Shaping a minibinder against a DUF2846 protein

A leucine sat in a target loop, flanked by alanine and isoleucine, in a run of residues without a single polar side chain. The target was a DUF2846 domain-containing protein from Flavobacteriaceae, and its partner was a 90-residue minibinder. All the structures and binding outcomes here were computed rather than measured.

The target sequence was: MKKSLLLLIVLIQSTLAFAQPPAETSTVYFTRANALGALINFTYFDGEEAIGKFNGLGYFVYECEPGKHLFWARSENKSFVEADLKAGGTYLIDVVPKMGGLKASVRLIPVNVSDYKMKRIQKLVTRQEAKTFTEEELEEIQTDMAEVIARGMENYEKMQEKGKDVKQLHAEMTITEEDLLFEKKSKK

The starting binder was: MFKEEVSKKTNPSPPMLEFLDYLEVALKQYIRKNKMSEDKMIKEAKENTRLAFKQFAIDNGISLKDPKLITERNVSLKLVEDTIKEYFNQ

Predicted structure:
């Protein structure tokens, strides 16, 4: 009985792995739902790779390899998120204004839906189409901002050397499609 | 600049003063980092400024019909336009 169950489990796992697409991806939403920062233009990176750039309200959807990532963005400031993504997982990073100091700043917030105000994000995603970037647009950013990318990675390395805390997008901080739905009041 | 001009018309609250400082710095960054025509830049920057004022009102429990808020917004929208025009006249 136990040997037959073990064999069945192995067969199921082998079949699932063999039948699955070669590259399972992770999905990350980057949302700008707080209009206080609408004038600020932010450029987004995954490690050394440019993945988007925009201002105003909106969002984009980034598909990437599972596992470890460094997500960051730059304008007048830089903001970093360390991520550990599950294959097939969907995640959310919100971009919020940070008032005060000498700069008009924004920052990346890795979202845990259990303790985050989702209404603005839900309205945004429901009411707008995701922004998209062509390969040519991303290559242009990559070229134009090569020195910015190098300095950003150096800044991150210095933060690591100094033991500074970096915000974490943990593998379990997944979201569902229902988390992104805007629901008006109902008879529940 | 934003705080000074708005203060000539109203007595801005402390949160409004902080927000006006944020807007001024954000506008300067926007102008430096965008390459577009004067008319397009003014239109986009004013639209984004209107959105920012709406969000400020929501966050602080201020009516969108509040005359003080409307005055502060309209002064700021004129400053946005004038600042961009000045940049293009350099």
């Amino acid at each position: 009985m136990k040997k037959s169950l073990l064999l069945l489990i192995v067969l199921i796992q082998s079949t699932l792995a063999f039948a699955q697409p070669p590259a399972e991806t992770s999905t990350v939403y980057f949302t700008r739902a707080n209009a206080l920062g609408a004038l600020i233009n932010f450029t987004y990176f995954d490690g050394e790779e440019a993945i988007g750039k925009f201002n105003g309200l909106g969002y984009f959807v980034y598909e990437c390899e599972p596992g470890k990532h460094l997500f960051w963005a730059r304008s007048e400031n830089k903001s970093f998120v360390e991520a550990d993504l599950k294959a097939g997982g969907t995640y959310l990073i919100d971009v919020v204004p940070k008032m005060g100091g000498l700069k008009a700043s924004v920052r990346l917030i890795p979202v845990n839906v259990s303790d985050y105000k989702m209404k603005r994000i839900q309205k945004l995603v429901t009411r707008q189409e995701a922004k998209t970037f062509t390969e040519e647009e991303l290559e242009e950013i990559q070229t134009d901002m090569a020195e910015v990318i190098a300095r950003g990675m150096e800044n991150y390395e210095k933060m690591q050397e100094k033991g500074k805390d970096v915000k974490q997008l943990h593998a379990e901080m997944t979201i569902t499609e229902e988390d992104l739905l805007f629901e008006k009041k109902s008879k529940k | 600049m934003f705080k000074e001009e708005v203060s000539k018309k109203t007595n801005p609250s402390p949160p409004m003063l902080e927000f006006l400082d944020y807007l001024e710095v954000a506008l300067k960054q926007y102008i430096r980092k965008n390459k577009m025509s004067e008319d397009k830049m003014i239109k986009e920057a004013k639209e984004n400024t209107r959105l920012a004022f709406k969000q400020f009102a929501i966050d602080n429990g201020i009516s969108l019909k509040d005359p003080k808020l409307i005055t502060e917004r309209n002064v700021s929208l004129k400053l946005v336009e004038d600042t961009i025009k000045e940049y293009f006249n350099q």

Each design made replacements in the template, meaning the best binder so far.

The first design put methionine in place of Gln29 and valine in place of Gln55. The predicted effect was much weaker binding. In binder helix 2, Gln29 had hydrogen-bonded to the backbone of target Asn41 and touched Glu76; in helix 3, Gln55 had rested on target Ala35 and Leu36. The variant had no reliable pose, so its contacts were unknown.

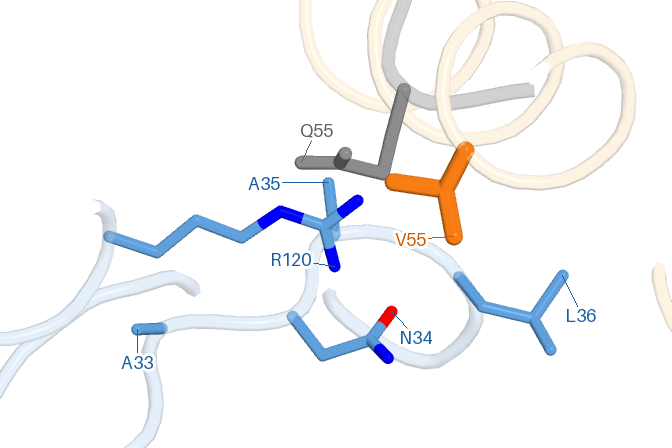
Valine in place of Gln55 near target Ala35, Leu36 and Arg120, with the old side chain gray, the new one orange and target residues blue. Only one of the repeated predictions is pictured each time, with dashes for its possible hydrogen bonds; the text follows the consensus of the predictions, so the two can differ.

Relative to the template, arginine in place of Glu44 with threonine in place of Ala45 weakened the predicted association. The original helix 3 residues had only grazed target Asn55 and Leu39, and the variant could not be placed confidently, leaving the loss unexplained.

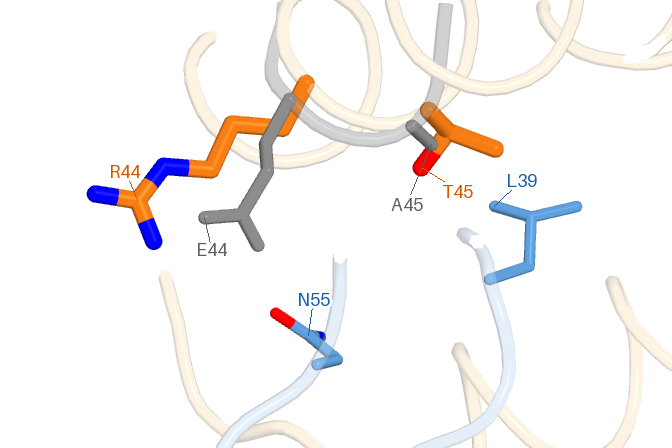
Arginine in place of Glu44 and threonine in place of Ala45, near target Leu39 and Asn55.

Next came alanine in place of Gln55 and leucine in place of Asp59. The computed verdict was a large loss. No dependable complex emerged, but leucine could not keep the aspartate's salt bridge to target Arg120, and alanine offered less surface to target Ala35 and Leu36. Either might have mattered.

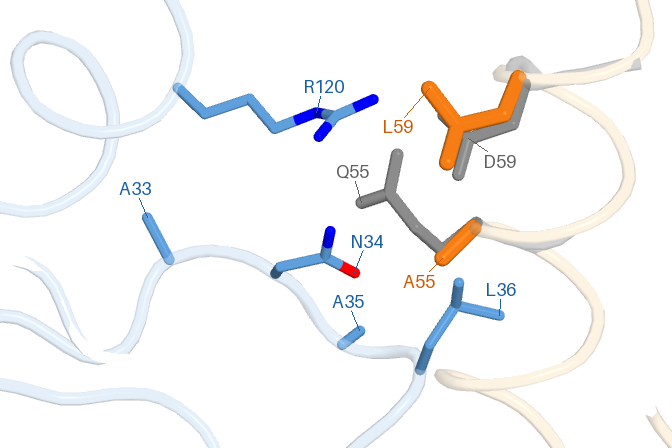
Alanine in place of Gln55 and leucine in place of Asp59, laid onto the template's pose near target Leu36 and Arg120.

Asparagine in place of Gln29 with phenylalanine in place of Asn48 rendered the binder far less potent in the prediction. Its position on the target became uncertain. Perhaps the shorter amide fell short of target Asn41, or the ring crowded target Ala38 and Leu39, where binder Asn48 had sat.

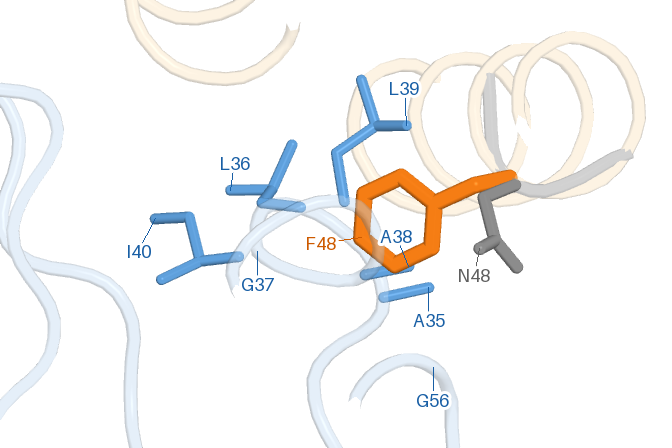
Phenylalanine in place of Asn48, laid onto the template's pose near target Ala38 and Leu39.

With phenylalanine in place of Tyr30, predicted affinity was roughly maintained. Without its hydroxyl, the ring still lay against target Leu39 and also met Asn55, suggesting that the hydroxyl contributed little. The template stayed unchanged.

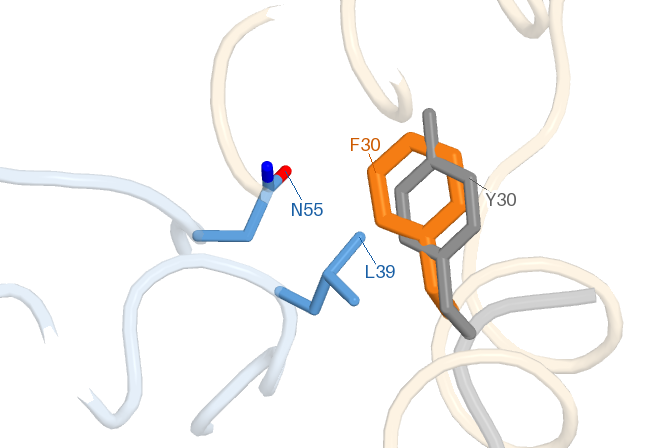
Phenylalanine in place of Tyr30, beside target Leu39 and Asn55.

Once phenylalanine stood in place of Leu23 and methionine in place of Gln55, the modelled interaction was badly undermined. Leu23 had only brushed target Leu39, whereas Gln55 had pressed against target Ala35 and Leu36. Without a trustworthy pose or separate tests, neither replacement could be blamed.

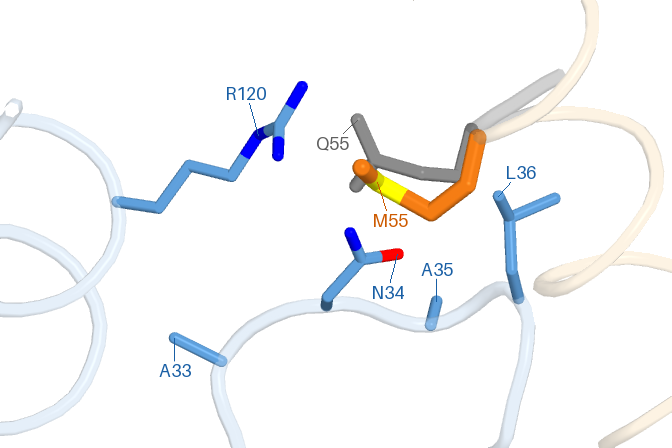
Methionine in place of Gln55, laid onto the template's pose near target Ala35, Leu36 and Arg120.

The expected effect of methionine in place of Ala52 was much stronger binding. From helix 3, alanine had reached only target Leu36; methionine reached Leu36, Ala38 and Leu39. Its long, flexible, nonpolar side chain presumably covered greasy loop surface that a methyl group could not. This design became the template.

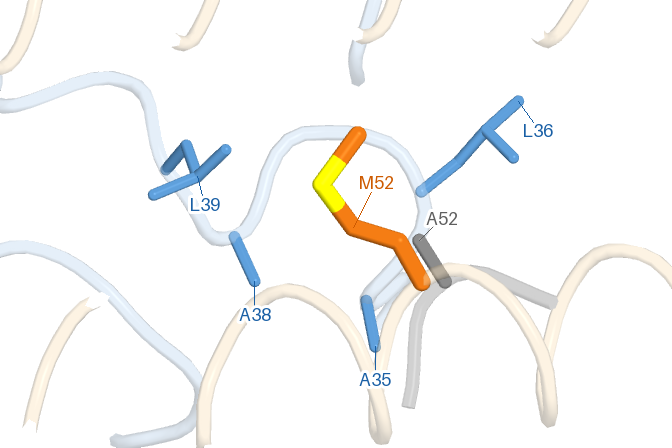
Methionine in place of Ala52, among target Leu36, Ala38 and Leu39.

Relative to that template, leucine in place of Asn34 with glycine in place of Ala45 hardly altered the predicted association. Binder position 34, in a loop, still skimmed target Asn41 and now Asn55 too, while position 45 stayed marginal to target Leu39. Added contacts elsewhere with target Ile40 and Met99 brought no evident benefit, and neither replacement was kept.

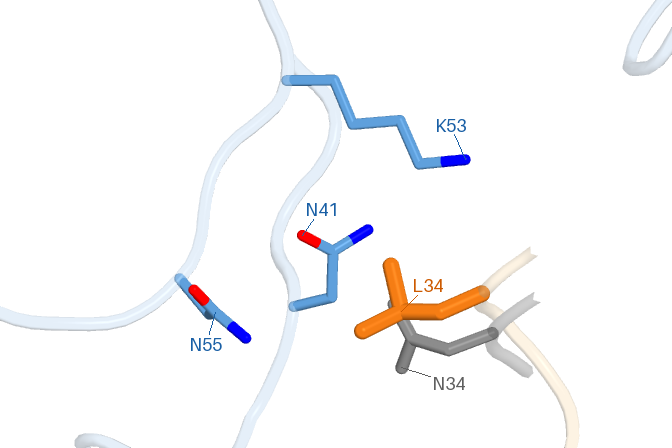
Leucine in place of binder Asn34, near target Asn41, Lys53 and Asn55.

Phenylalanine in place of Tyr30 was then tried on the Met52 template. The computed verdict was neutral. Either ring leaned on target Leu39, and although binder Gln29 picked up target Ile40, the template was retained.

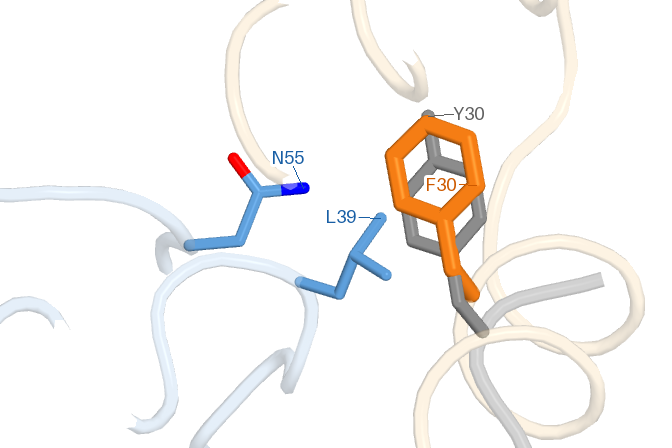
Phenylalanine in place of Tyr30, with target Leu39 and Asn55.

Arginine in place of Gln29 with glutamate in place of Leu51 rendered the binder much less potent, as modelled. Gln29 in this template had hydrogen-bonded to the backbone of target Ala104. Arginine lost that bond and formed a salt bridge with target Glu76, but it approached the positive target Arg74, and binder Arg32 lost its own bridge to Glu76. Meanwhile, glutamate largely gave up the leucine's contact with target Leu57. Charge may have been unwelcome at either position.

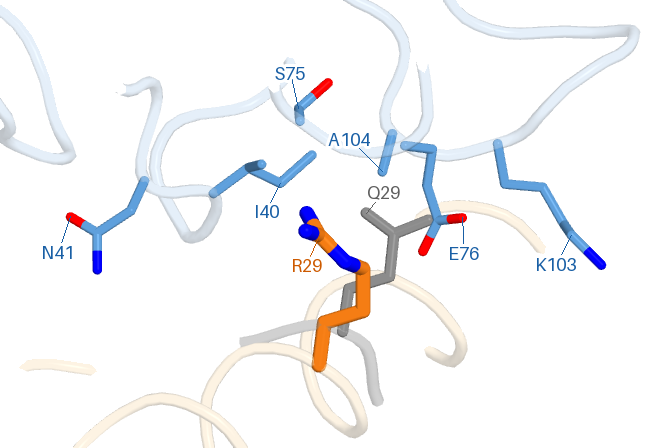
Arginine in place of Gln29, near target Ile40, Glu76 and Ala104.

With tyrosine in place of Glu18, expected affinity stayed about level. Both side chains lay against target Met99, and tyrosine added a hydrogen bond to the backbone of target Gly100. Such bonds can be worth little when they merely replace bonds to water. The replacement was not carried forward.

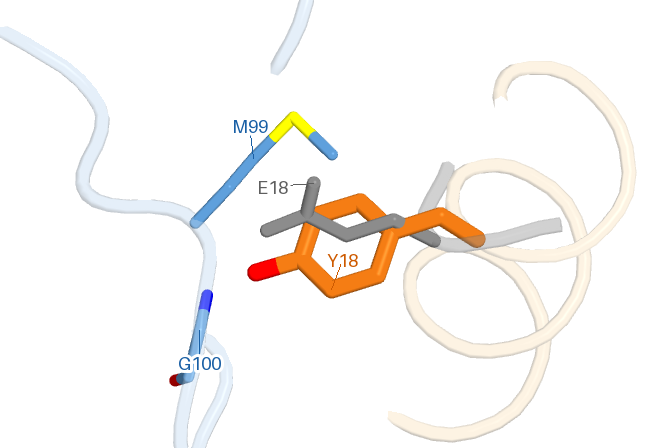
Tyrosine in place of Glu18, beside target Met99 and Gly100.

Once phenylalanine stood in place of both Tyr22 and Tyr30, the predicted interaction was strengthened. In helix 2, ring 22 kept target Gly37, Met99 and Ala104, left Leu36 and Ile40, and gained Lys103, while ring 30 stayed on target Leu39. Because Phe30 alone had been neutral, the gain probably came from Phe22, alone or in combination. Shedding a hydroxyl may have suited its mostly nonpolar surroundings. Both replacements joined Met52 in the template.

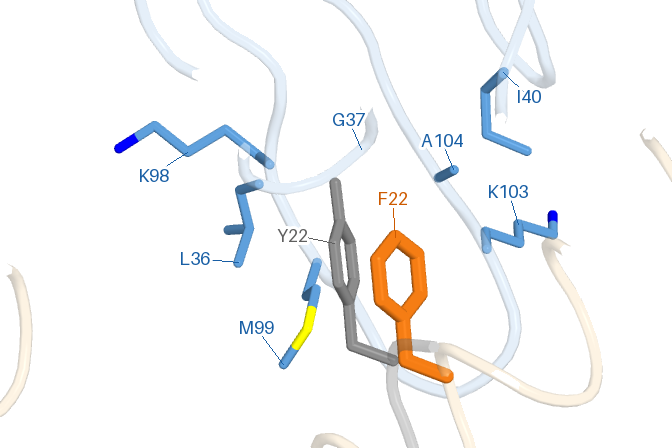
Phenylalanine in place of Tyr22, among target Gly37, Met99, Lys103 and Ala104.

The modelled effect of isoleucine in place of Phe22 with tryptophan in place of Met52 was far weaker binding. No convincing pose was found. Branched isoleucine may have failed to span target Gly37 and Met99 as the ring had, or rigid tryptophan may have fitted poorly where methionine had followed target Leu36 through Leu39.

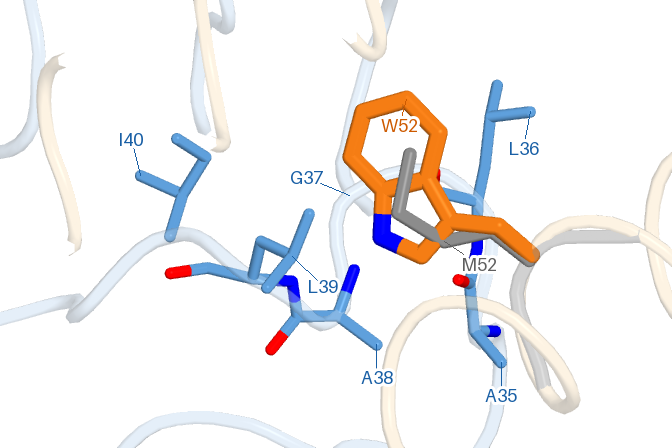
Tryptophan in place of Met52, laid onto the template's pose along target Ala35 through Ile40.

Relative to the template, methionine in place of Gln29 greatly weakened the computed association. Glutamine had rested on target Ile40, whereas methionine lay against target Glu76 and Ala104. A polar amide may suit the neighborhood of that charged glutamate better, although the contacts alone did not explain so large a loss.

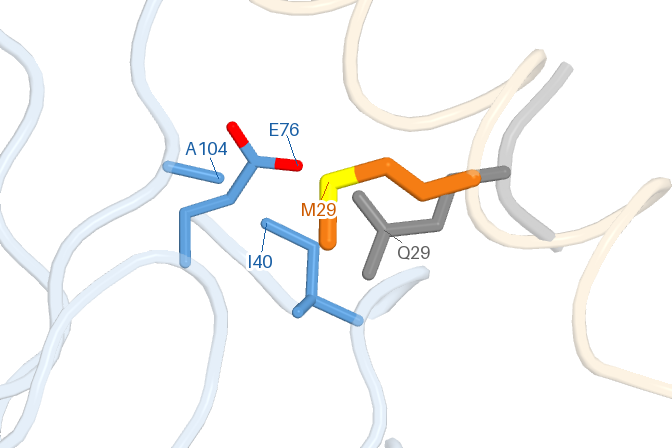
Methionine in place of Gln29, near target Ile40, Glu76 and Ala104.

Next came lysine in place of Asn48 and isoleucine in place of Thr83. The predicted verdict was a loss. Lysine kept contact with target Ala38 and Leu39 and reached Asn55, but lacked the asparagine's hydrogen bond to the Ala38 backbone. Binder Asn34 also lost its bond to target Asn41. Position 83, in helix 4, made no lasting target contact either way, making lysine the likelier, though unproven, cause.

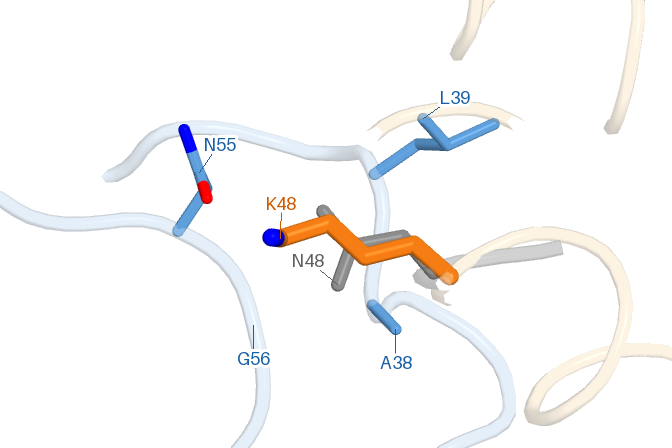
Lysine in place of Asn48, near target Ala38, Leu39 and Asn55.

Methionine in place of Phe22 with glycine in place of Ala26 left the binder far less potent by prediction. Methionine held target Met99 and gained Leu36, but gave up Gly37, Lys103 and Ala104. Glycine scarcely reached target Leu39 and Ile40, where alanine had nestled, and may also have loosened the helix. Binder Gln55 lost its hydrogen bonds to target Arg120 and the Ala35 backbone, although binder Asp59 regained its salt bridge.

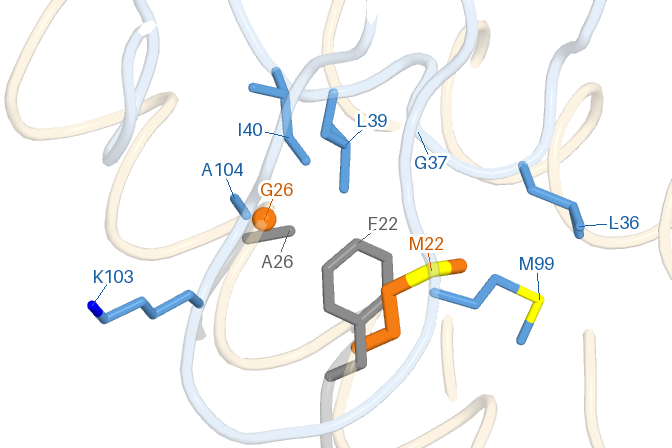
Methionine in place of Phe22 and glycine in place of Ala26, near target Leu36, Leu39, Ile40 and Met99.

With phenylalanine in place of Leu27 and leucine in place of Asp59, predicted affinity decreased. Both positions stayed at the fringe, near target Leu39 and Leu36 respectively. The cost may have been indirect: although binder Arg32 regained its bridge to target Glu76, binder Asn34 and Gln55 lost their hydrogen bonds to the target.

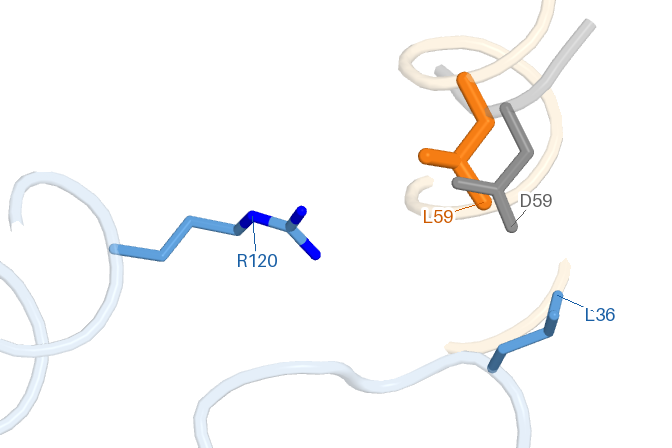
Leucine in place of Asp59, near target Leu36 and Arg120.

The best design overall carried methionine in place of Ala52 and phenylalanine in place of both Tyr22 and Tyr30. It had a confidently modelled interface and was predicted to bind far better than the start.

Its sequence was: MFKEEVSKKTNPSPPMLEFLDFLEVALKQFIRKNKMSEDKMIKEAKENTRLMFKQFAIDNGISLKDPKLITERNVSLKLVEDTIKEYFNQ

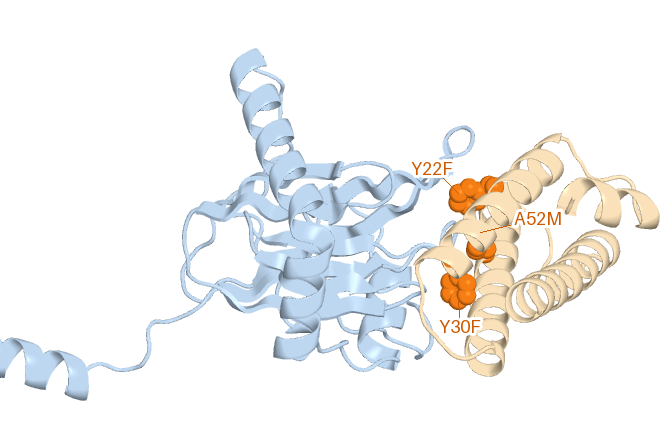
The whole final complex, with the target pale blue, the binder pale orange and side chains that differ from the start as orange spheres.

The predictions favored a binder whose helices 2 and 3 covered the target's nonpolar loop from Leu36 to Ile40. That meant flexible methionine at binder position 52, phenylalanine at 22 spanning target Gly37 and Met99, and an aromatic ring at 30 on target Leu39, with binder Ala26 and Leu51 supplying further nonpolar contact. Around these, the predictions favored keeping the binder's neutral amides: most clearly Gln29, and, on the evidence of paired replacements, Asn48 and Gln55, which hydrogen-bonded to the target loop's backbone.

They disfavored methionine at 29, along with designs that put new charges at 29, 48 or 51, brought bulky rings to 48 or 52, removed the ring at 22, or placed leucine at 59. Apart from the first, those warnings all came from replacements made in pairs.